Design review of a minibinder against large ribosomal subunit protein uL5

Target sequence, uL5: MTQRLKTLYQETILPKLQEEFGYKNIHQVPKLTKVTVNRGLGEASQNAKALESSLTELATITGQKPVVTRARKAIAGFKIREGMPVGVMVTLRSERMYAFLDRLINLALPRIRDFRGISPNSFDGRGNYSLGIREQLIFPEIDYDTIDQIRGMDVSIITSAQTDEEGRALLKALGMPFRS

Starting binder, 64 residues: GPEPYLDEGEEKFLEEFLQFLKDEYGLSDETLEIIRRFLRRHNFTEMVELMEDIAEIAEAIRNQ

Here is the predicted structure of the unmutated complex.
């Protein structure tokens, strides 16, 4: 069974964007490429529980096992060492990407306290969007009684759009709740 | 916003790095503030990568 948002994109959003922007070639129509979910952990090397909890939480939220991100090289005289854990990250594509975005948009974001919408201006100039989440608890998959600490994460949505206007149109059509 | 979320531990990590640059390379408080503002524009994973690069540059300059 194809994920709901993927079906929506193929059947409705793609033709809408083609008409709206006048693309001559269907391959020019913006699409989602990948979504990354990242959590930085400054204490990862000294707090194995923080690292383990974060791996578990991202796996629960995304349905995919995350990886530990690590420092590339040491800094002599400072506490950074080659291979030192600095966070956790997961990259989502295809079905898992659409499933995660569907839950983010329709279940998690509405749970933010006093939610007034996400910024329409957090694009990078090339149609990619970044969103900071302050509390993992906005995801219904996370049980308040099982967490060790409230922690946030960063969600990056990578698209094939070439401009922010095109990227915003794509994400708005997918249901992203941009504030006016 | 333009500034990713950093928790208290990550904020402390950033301040420790800036103190390290001051102690090891003698950077002015003005220069350290510029570096702080630059690093704060990145998530923690990216910030660590940039710290590696900044330390490399500082070491190269000291060795000239």
């Amino acid at each position: 069974m194809t994920q709901r948002l993927k079906t929506l994109y193929q059947e409705t959003i793609l033709p809408k964007l083609q008409e709206e922007f006048g693309y001559k070639n269907i391959h020019q129509v913006p699409k989602l490429t990948k979504v990354t979910v990242n959590r930085g952990l400054g204490e990862a090397s000294q707090n194995a529980k923080a690292l383990e909890s974060s791996l578990t939480e991202l796996a629960t939220i995304t349905g995919q096992k995350p990886v530990v991100t690590r420092a590339r090289k040491a800094i002599a005289g400072f506490k950074i060492r080659e291979g030192m854990p600095v966070g956790v990250m997961v990259t989502l594509r295809s079905e898992r990407m659409y499933a995660f975005l569907d839950r983010l948009i329709n279940l998690a974001l509405p749970r933010i306290r006093d939610f007034r919408g996400i910024s329409p201006n957090s694009f990078d100039g090339r149609g990619n969007y970044s969103l900071g989440i302050r509390e993992q608890l906005i995801f219904p998959e996370i049980d308040y009684d099982t967490i060790d600490q409230i922690r946030g994460m960063d969600v990056s949505i990578i698209t094939s759009a070439q401009t922010d206007e095109e990227g915003r149109a794509l994400l708005k059509a997918l249901g992203m709740p941009f504030r006016s | 916003g333009p500034e990713p979320y950093l928790d208290e531990g990550e904020e402390k990590f950033l301040e420790e790095f800036l103190q390290f640059l001051k102690d090891e390379y003698g950077l002015s408080d003005e220069t350290l503030e510029i570096i702080r503002r630059f690093l704060r524009r990145h998530n923690f994973t990216e910030m660590v990568e940039l710290m590696e690069d900044i330390a490399e540059i500082a070491e190269a300059i000291r060795n000239q």

The site on uL5 combines several strands with the loops beside them. The binder's helix 1 lays Phe13, Phe17 and Phe20 against a target loop carrying Ile75, Phe78 and Ile80. Its helix 3 runs past the target's Asn38, Thr69 and Val86 and presents acidic side chains to Arg72 and Lys73, while Tyr5, in its N-terminal loop, touches the target's Gly152. All structures and binding outcomes here come from computation, and none has been measured.

The first design carries p.Phe17Leu, and its predicted complex with the target is far less stable than the starting one. In helix 1, the binder's Phe17 rests against the target's Phe78. With leucine there, no reliable bound arrangement emerges, so new contacts cannot be described. Leucine is hydrophobic but smaller and without a ring, which suggests that the aromatic pairing matters. The starting binder remains the best design so far.

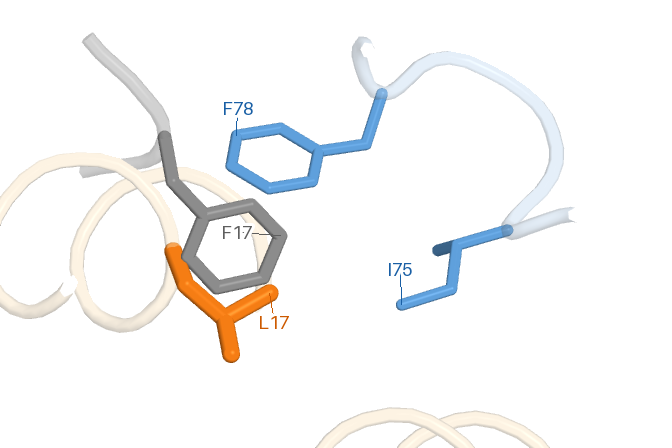
The binder's p.Phe17Leu beside target Ile75 and Phe78, with the old side chain gray, the new one orange and the target's residues blue. Dashes in these pictures mark polar contacts in a single prediction; the description keeps to bonds found in a majority of the models.

Together, p.Thr45His and p.Glu56Trp in helix 3 make no real difference to predicted binding. The binder's His45 still touches the target's Thr69 but lacks the threonine's hydrogen bond to Asn38. Trp56 gives up the glutamate's salt bridge to target Lys73 and finds no lasting partner. Both polar links appear dispensable in this setting, and neither mutation is kept.

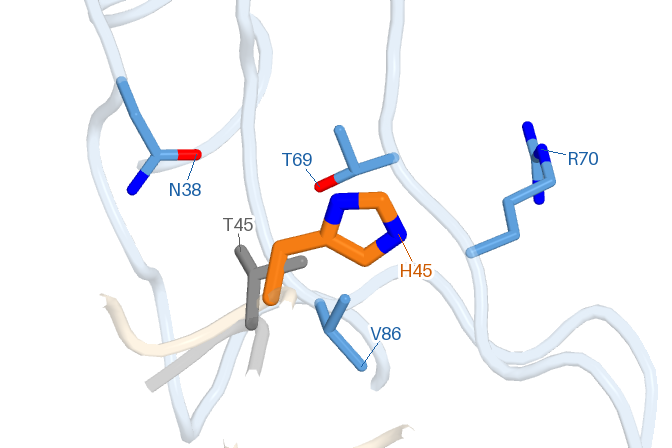
The binder's p.Thr45His with target Asn38, Thr69, Arg70 and Val86.

Set against the best design so far, the variant with p.Glu10Gln and p.Phe20Tyr in helix 1 is indistinguishable in predicted binding. The binder's Glu10 lies against target Gly40 and Leu41 and hydrogen-bonds to the Leu41 backbone, whereas Gln10 bonds to the Gly40 backbone. Tyr20 retains the ring's contacts with target Ile75, Gly77 and Phe78 and adds a hydrogen bond to the Ala76 backbone, as its hydroxyl allows. The extra bond brings no net gain in this pair, which is set aside.

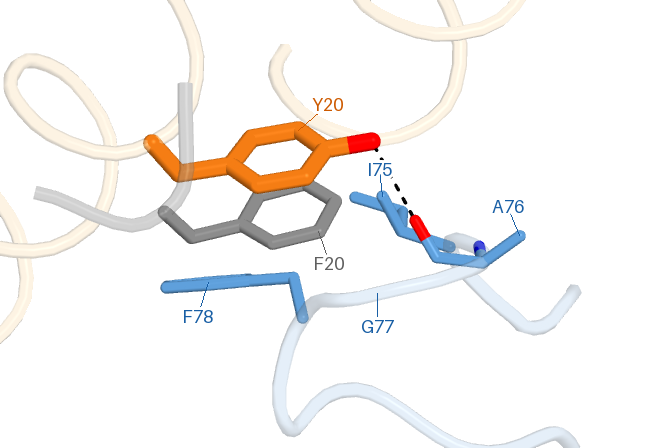
The binder's p.Phe20Tyr with target Ile75, Ala76, Gly77 and Phe78.

The predicted effect of p.Glu16Arg with p.Glu49Gln on binding is neutral. In helix 1, the binder's Glu16 touches target Phe78 and forms a salt bridge with Lys79; Arg16 loses both and puts a positive charge near that lysine. In helix 3, Gln49 keeps the glutamate's contact and backbone hydrogen bond with target Arg72. The binder's Phe13 also slips off target Met84. The contacts do not explain why these losses cost so little. Neither mutation is carried forward.

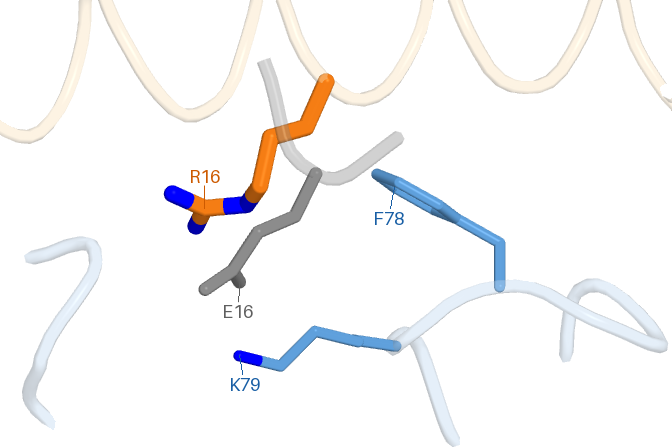
The binder's p.Glu16Arg with target Phe78 and Lys79.

In the prediction, p.Glu3Asn seems inconsequential for binding. This position in the binder's N-terminal loop makes no persistent contact with the target as either residue, so removing its charge plausibly has little to disturb. The contact between binder Phe13 and target Met84 again disappears without evident cost. The starting binder is still the best design so far.

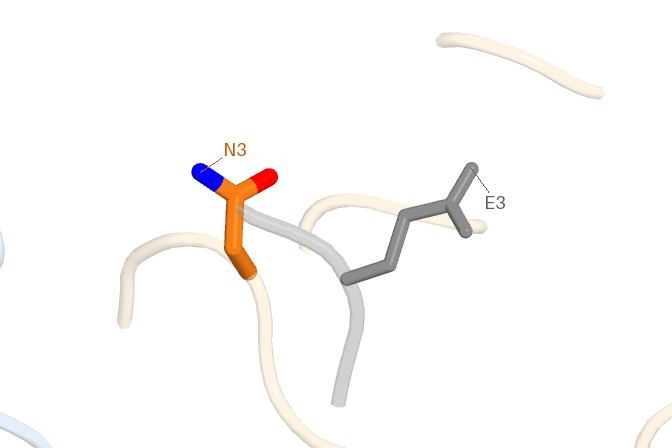
The binder's p.Glu3Asn, with no target residue near enough to be drawn.

The combination of p.Pro4Phe and p.Phe20Tyr seems to enhance predicted affinity. In the binder's N-terminal loop, Pro4 only grazes target Asp154, but Phe4 lies across both Ser130 and Asp154. Its neighbor Glu3 now hydrogen-bonds to target Ser122 and, through a backbone link, to Ser130. Tyr20 again adds its bond to the target's Ala76 backbone. A broad ring in place of a conformationally restricted proline may help the loop settle onto the target's strands. That reading is attractive because Tyr20 brought no gain in its earlier pairing, but neither mutation is tested alone. Both are kept, and this becomes the best design so far.

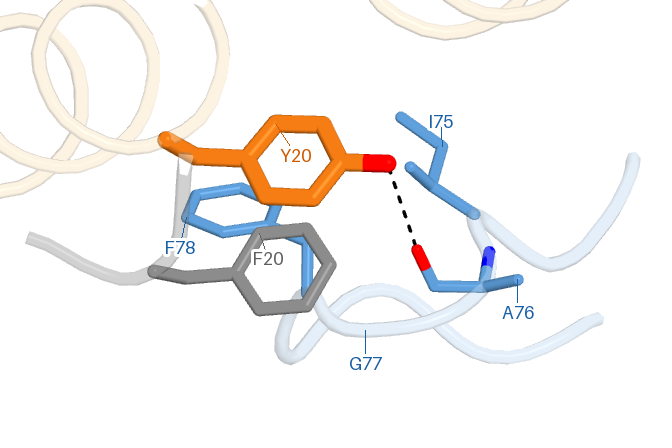
The binder's p.Phe20Tyr with target Ile75, Ala76, Gly77 and Phe78.

Following p.Tyr5Phe and p.Val48Ala, the modelled complex is less stable than that of the best design so far. The binder's Phe5 preserves the tyrosine's contacts with target Gly132, Arg134 and Gly152, and the backbone hydrogen bond to Asp154. In helix 3, Ala48 still reaches target Val86 but no longer Ala71, and the binder's Phe44 loses Val86. Thinner hydrophobic packing is a plausible cause, though the missing hydroxyl at position 5 cannot be excluded. Both mutations are dropped.

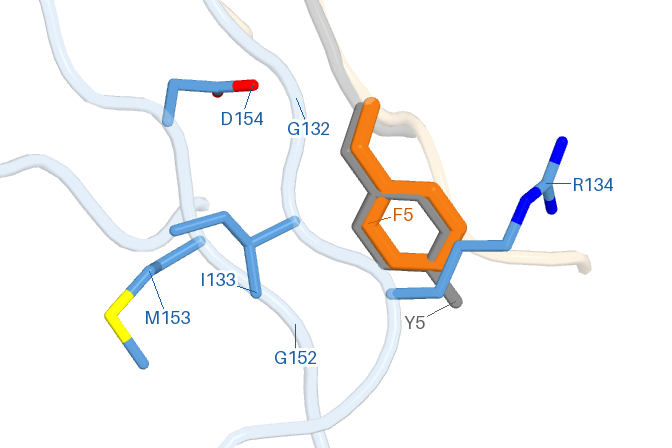
The binder's p.Tyr5Phe with target Gly132, Ile133, Arg134, Gly152, Met153 and Asp154.

With p.Tyr20His, the binder is expected to bind the target about as well as before. Its His20 maintains the hydrogen bond to the target's Ala76 backbone and the contacts with Gly77 and Phe78. The smaller ring leaves target Ile75, which the binder's Phe17 now touches instead. Either ring can donate a hydrogen bond and lie against this loop, which may explain the tolerance. Tyr20 stays.

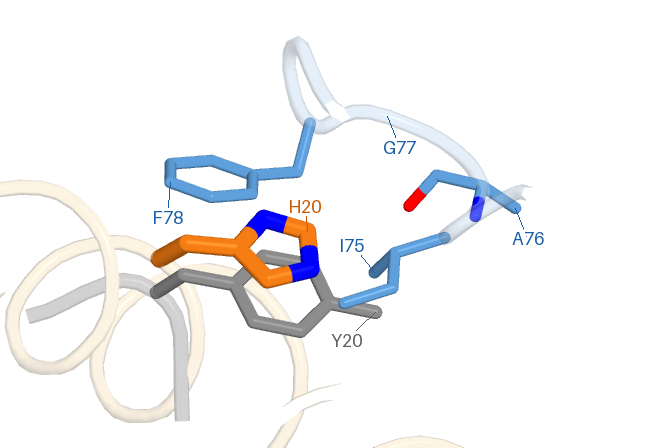
The binder's p.Tyr20His with target Ile75, Ala76, Gly77 and Phe78.

The variant with p.Glu10Gln alone matches the best design so far in computed binding. The binder's residue 10 still lies against target Gly40, and its hydrogen bond moves from the Leu41 backbone to that of Gly40. Elsewhere, binder Val48 loses target Ala71. A backbone partner needs a polar group but no formal charge, so acid and amide can apparently both serve. Glu10 is retained.

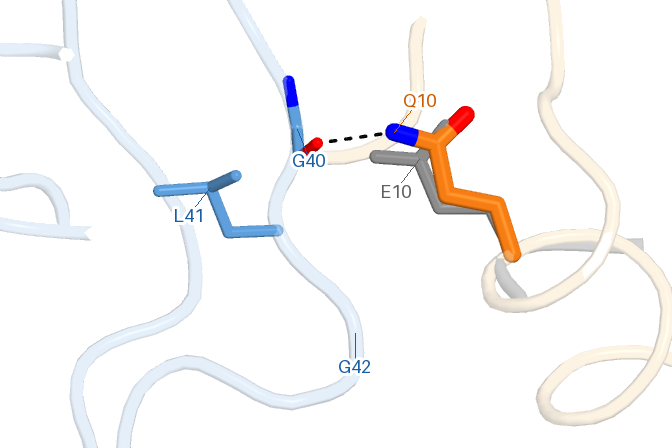
The binder's p.Glu10Gln with target Gly40, Leu41 and Gly42.

The effect of p.Gly1Gln with p.Phe4Tyr on predicted binding is neutral. The binder's Gly1 makes a backbone-to-backbone hydrogen bond with target Asn121, and Gln1 extends this pairing to Phe123. Tyr4 covers target Ser130 and Asp154 just as phenylalanine does. Neither the glutamine side chain nor the added hydroxyl finds a new partner, which fits the lack of change. The pair is not adopted.

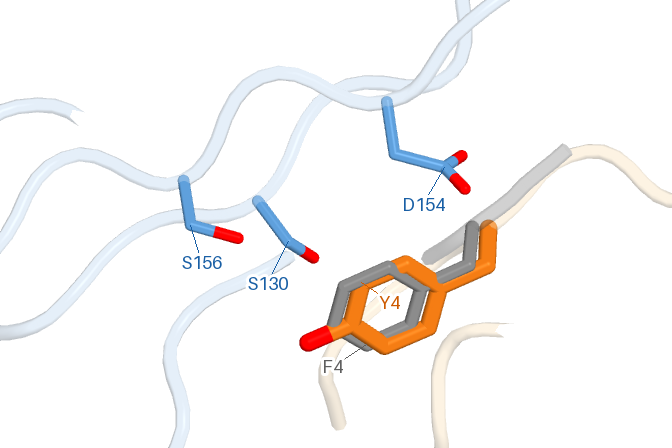
The binder's p.Phe4Tyr with target Ser130, Asp154 and Ser156.

Placed in the best design so far, p.Phe13Leu and p.Glu16Asp seem to matter little for predicted binding. The binder's Leu13 holds on to target Phe78 and Lys79 but falls short of Ile80 and Met84. Asp16, though shorter than glutamate, keeps the Phe78 contact and the Lys79 salt bridge. On helix 3, binder Val48 takes over from Met51 in touching target Ile80. Preserving the contacts around Phe78 may be enough here. Neither mutation is kept.

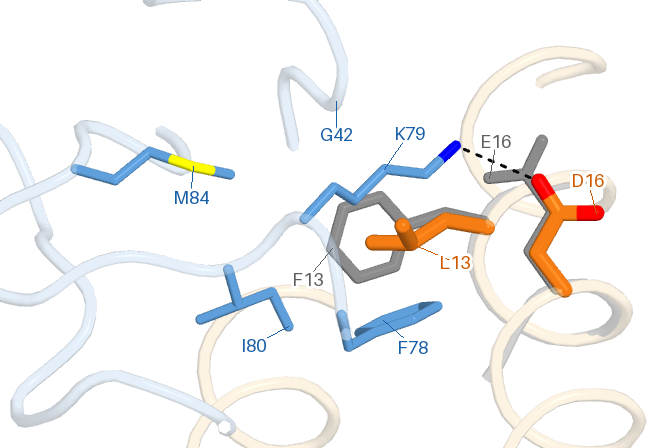
The binder's p.Phe13Leu and p.Glu16Asp with target Gly42, Phe78, Lys79, Ile80 and Met84.

Together, p.Val48Leu and p.Glu49Arg seem to diminish predicted affinity sharply. The binder's Leu48 touches target Val86 but loses Ala71, and Arg49 stays against target Arg72, now with a like charge. Other contacts go too: binder Asn43 with target Asn38, Phe44 with Val86, and Met51 with Ile80. Charge repulsion, a poor fit of the longer leucine, or both may unseat helix 3. Loss of Ala71 alone is an unlikely cause, since it was tolerated with p.Glu10Gln. Both mutations are discarded.

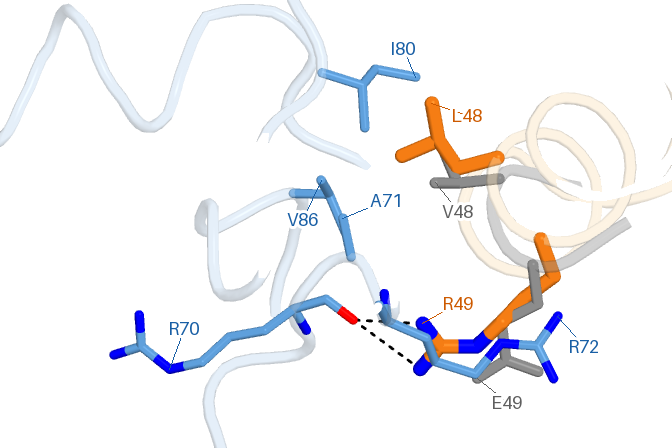
The binder's p.Val48Leu and p.Glu49Arg with target Arg70, Ala71, Arg72, Ile80 and Val86.

Following p.Glu52Ile, the predicted complex is more stable. In helix 3, the binder's Glu52 lies among target Ala71, Arg72, Lys73 and Ile75 and hydrogen-bonds to the Arg72 backbone. Ile52 gives up that bond and Ala71, keeps the other neighbors and reaches Ile80, while binder Glu49 now bonds to the Arg72 backbone. Despite the nearby positive charges, this spot seems to suit a compact hydrophobic residue, lined as it is by isoleucines and the aliphatic stems of arginine and lysine. The gain comes even though binder Phe44 loses target Val86, Val48 loses Ala71, and Asp53 loses its salt bridge to Lys73. Ile52 joins Phe4 and Tyr20 in the best design so far.

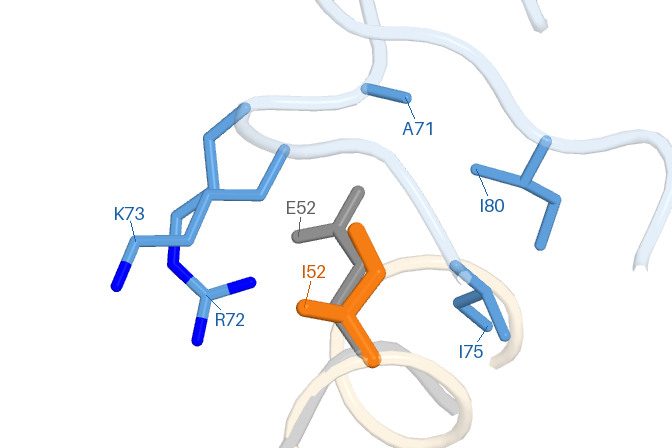
The binder's p.Glu52Ile with target Ala71, Arg72, Lys73, Ile75 and Ile80.

Adding p.Gly1Val and p.Phe17Leu makes the binder bind the target worse in the prediction. Its Val1 keeps the backbone pairing with target Asn121 and adds Phe123, and Leu17 still touches target Phe78. These contacts do not account for the decline. The earlier result with p.Phe17Leu points toward the lost aromatic ring, but Val1 may contribute. Neither is carried forward.

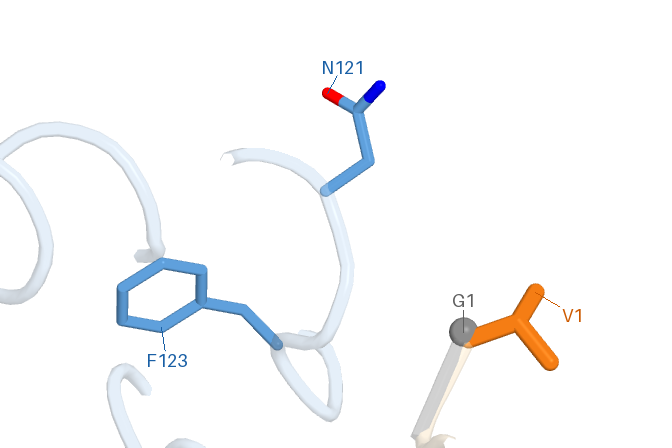
The binder's p.Gly1Val with target Asn121 and Phe123.

Compared with the best design so far, the variant with p.Pro2Glu and p.Glu3Asn has inferior predicted binding. The binder's Pro2 rests on target Asp124, whereas Glu2 only brushes Ser119, Ser122 and Arg179. Asn3 loses the hydrogen bonds to target Ser122 and Ser130 and just skims Gly132. Binder Tyr5 also lets go of target Gly132, Gly152 and Asp154, although Phe44 gains Leu41. The N-terminal loop appears to come loose. The same p.Glu3Asn was harmless when position 3 had no partner, so its cost may depend on context, or p.Pro2Glu may be responsible. Both are dropped.

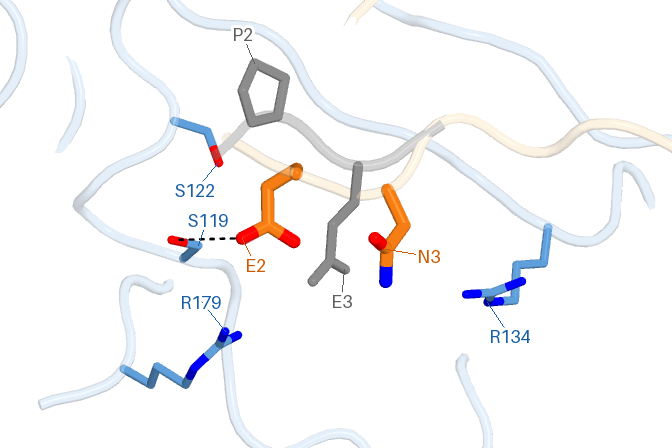
The binder's p.Glu3Asn and p.Pro2Glu with target Ser119, Ser122, Arg134 and Arg179, the old binder laid onto the new pose.

The effect of p.Phe4Trp with p.Ile52Tyr is a reduction in predicted binding. The binder's Trp4 adds target Gly132 to Ser130 and Asp154, but binder Gly1, Pro2 and Glu3 lose their respective links to Asn121, Asp124 and Ser122. Tyr52 regains target Ala71 and the bond to the Arg72 backbone while losing Ile80, much like the original glutamate. New contacts from binder Phe13 to target Gly42 and from Asn43 to Asp154 do not compensate. Either larger ring may displace better interactions, and neither is kept.

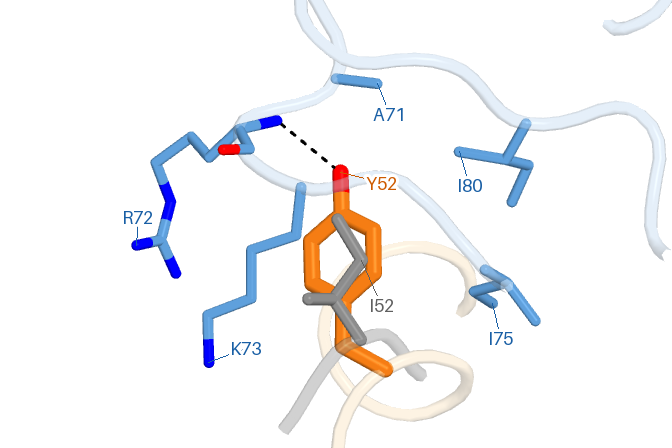
The binder's p.Ile52Tyr with target Ala71, Arg72, Lys73, Ile75 and Ile80.

The best design overall carries p.Pro4Phe, p.Phe20Tyr and p.Glu52Ile. It is predicted to bind far better than the starting binder, with a confidently modelled interface.

Final binder: GPEFYLDEGEEKFLEEFLQYLKDEYGLSDETLEIIRRFLRRHNFTEMVELMIDIAEIAEAIRNQ

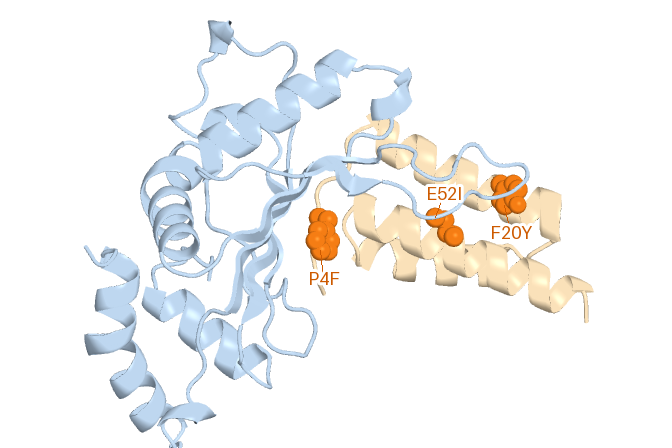
The whole final complex, with the target pale blue, the binder pale orange and the side chains that differ from the start as orange spheres.

Against the target loop from Ile75 to Ile80, the predictions favor phenylalanine at binder position 17, facing Phe78, and a compact hydrophobic residue at 52, reaching Ile75 and Ile80. Position 20 accepts tyrosine or histidine, each bonding to the target's Ala76 backbone. Along the target's strands, they favor an N-terminal loop that lies close, with binder Pro2 on Asp124, Glu3 at Ser122, phenylalanine or tyrosine at 4 over Ser130 and Asp154, and Tyr5 beside Gly132 and Arg134. Valine remains the supported choice at binder position 48, over target Val86. Binder positions 10, 13, 16, 45 and 56 look more forgiving, and additional polar links do not reliably help.

The clearest substitution to avoid in the binder is leucine at 17. The predictions also argue, though only through paired mutations, against shrinking or enlarging Val48, placing a positive charge at 49 beside target Arg72, replacing Pro2 and Glu3 together, and introducing tryptophan at 4 with tyrosine at 52.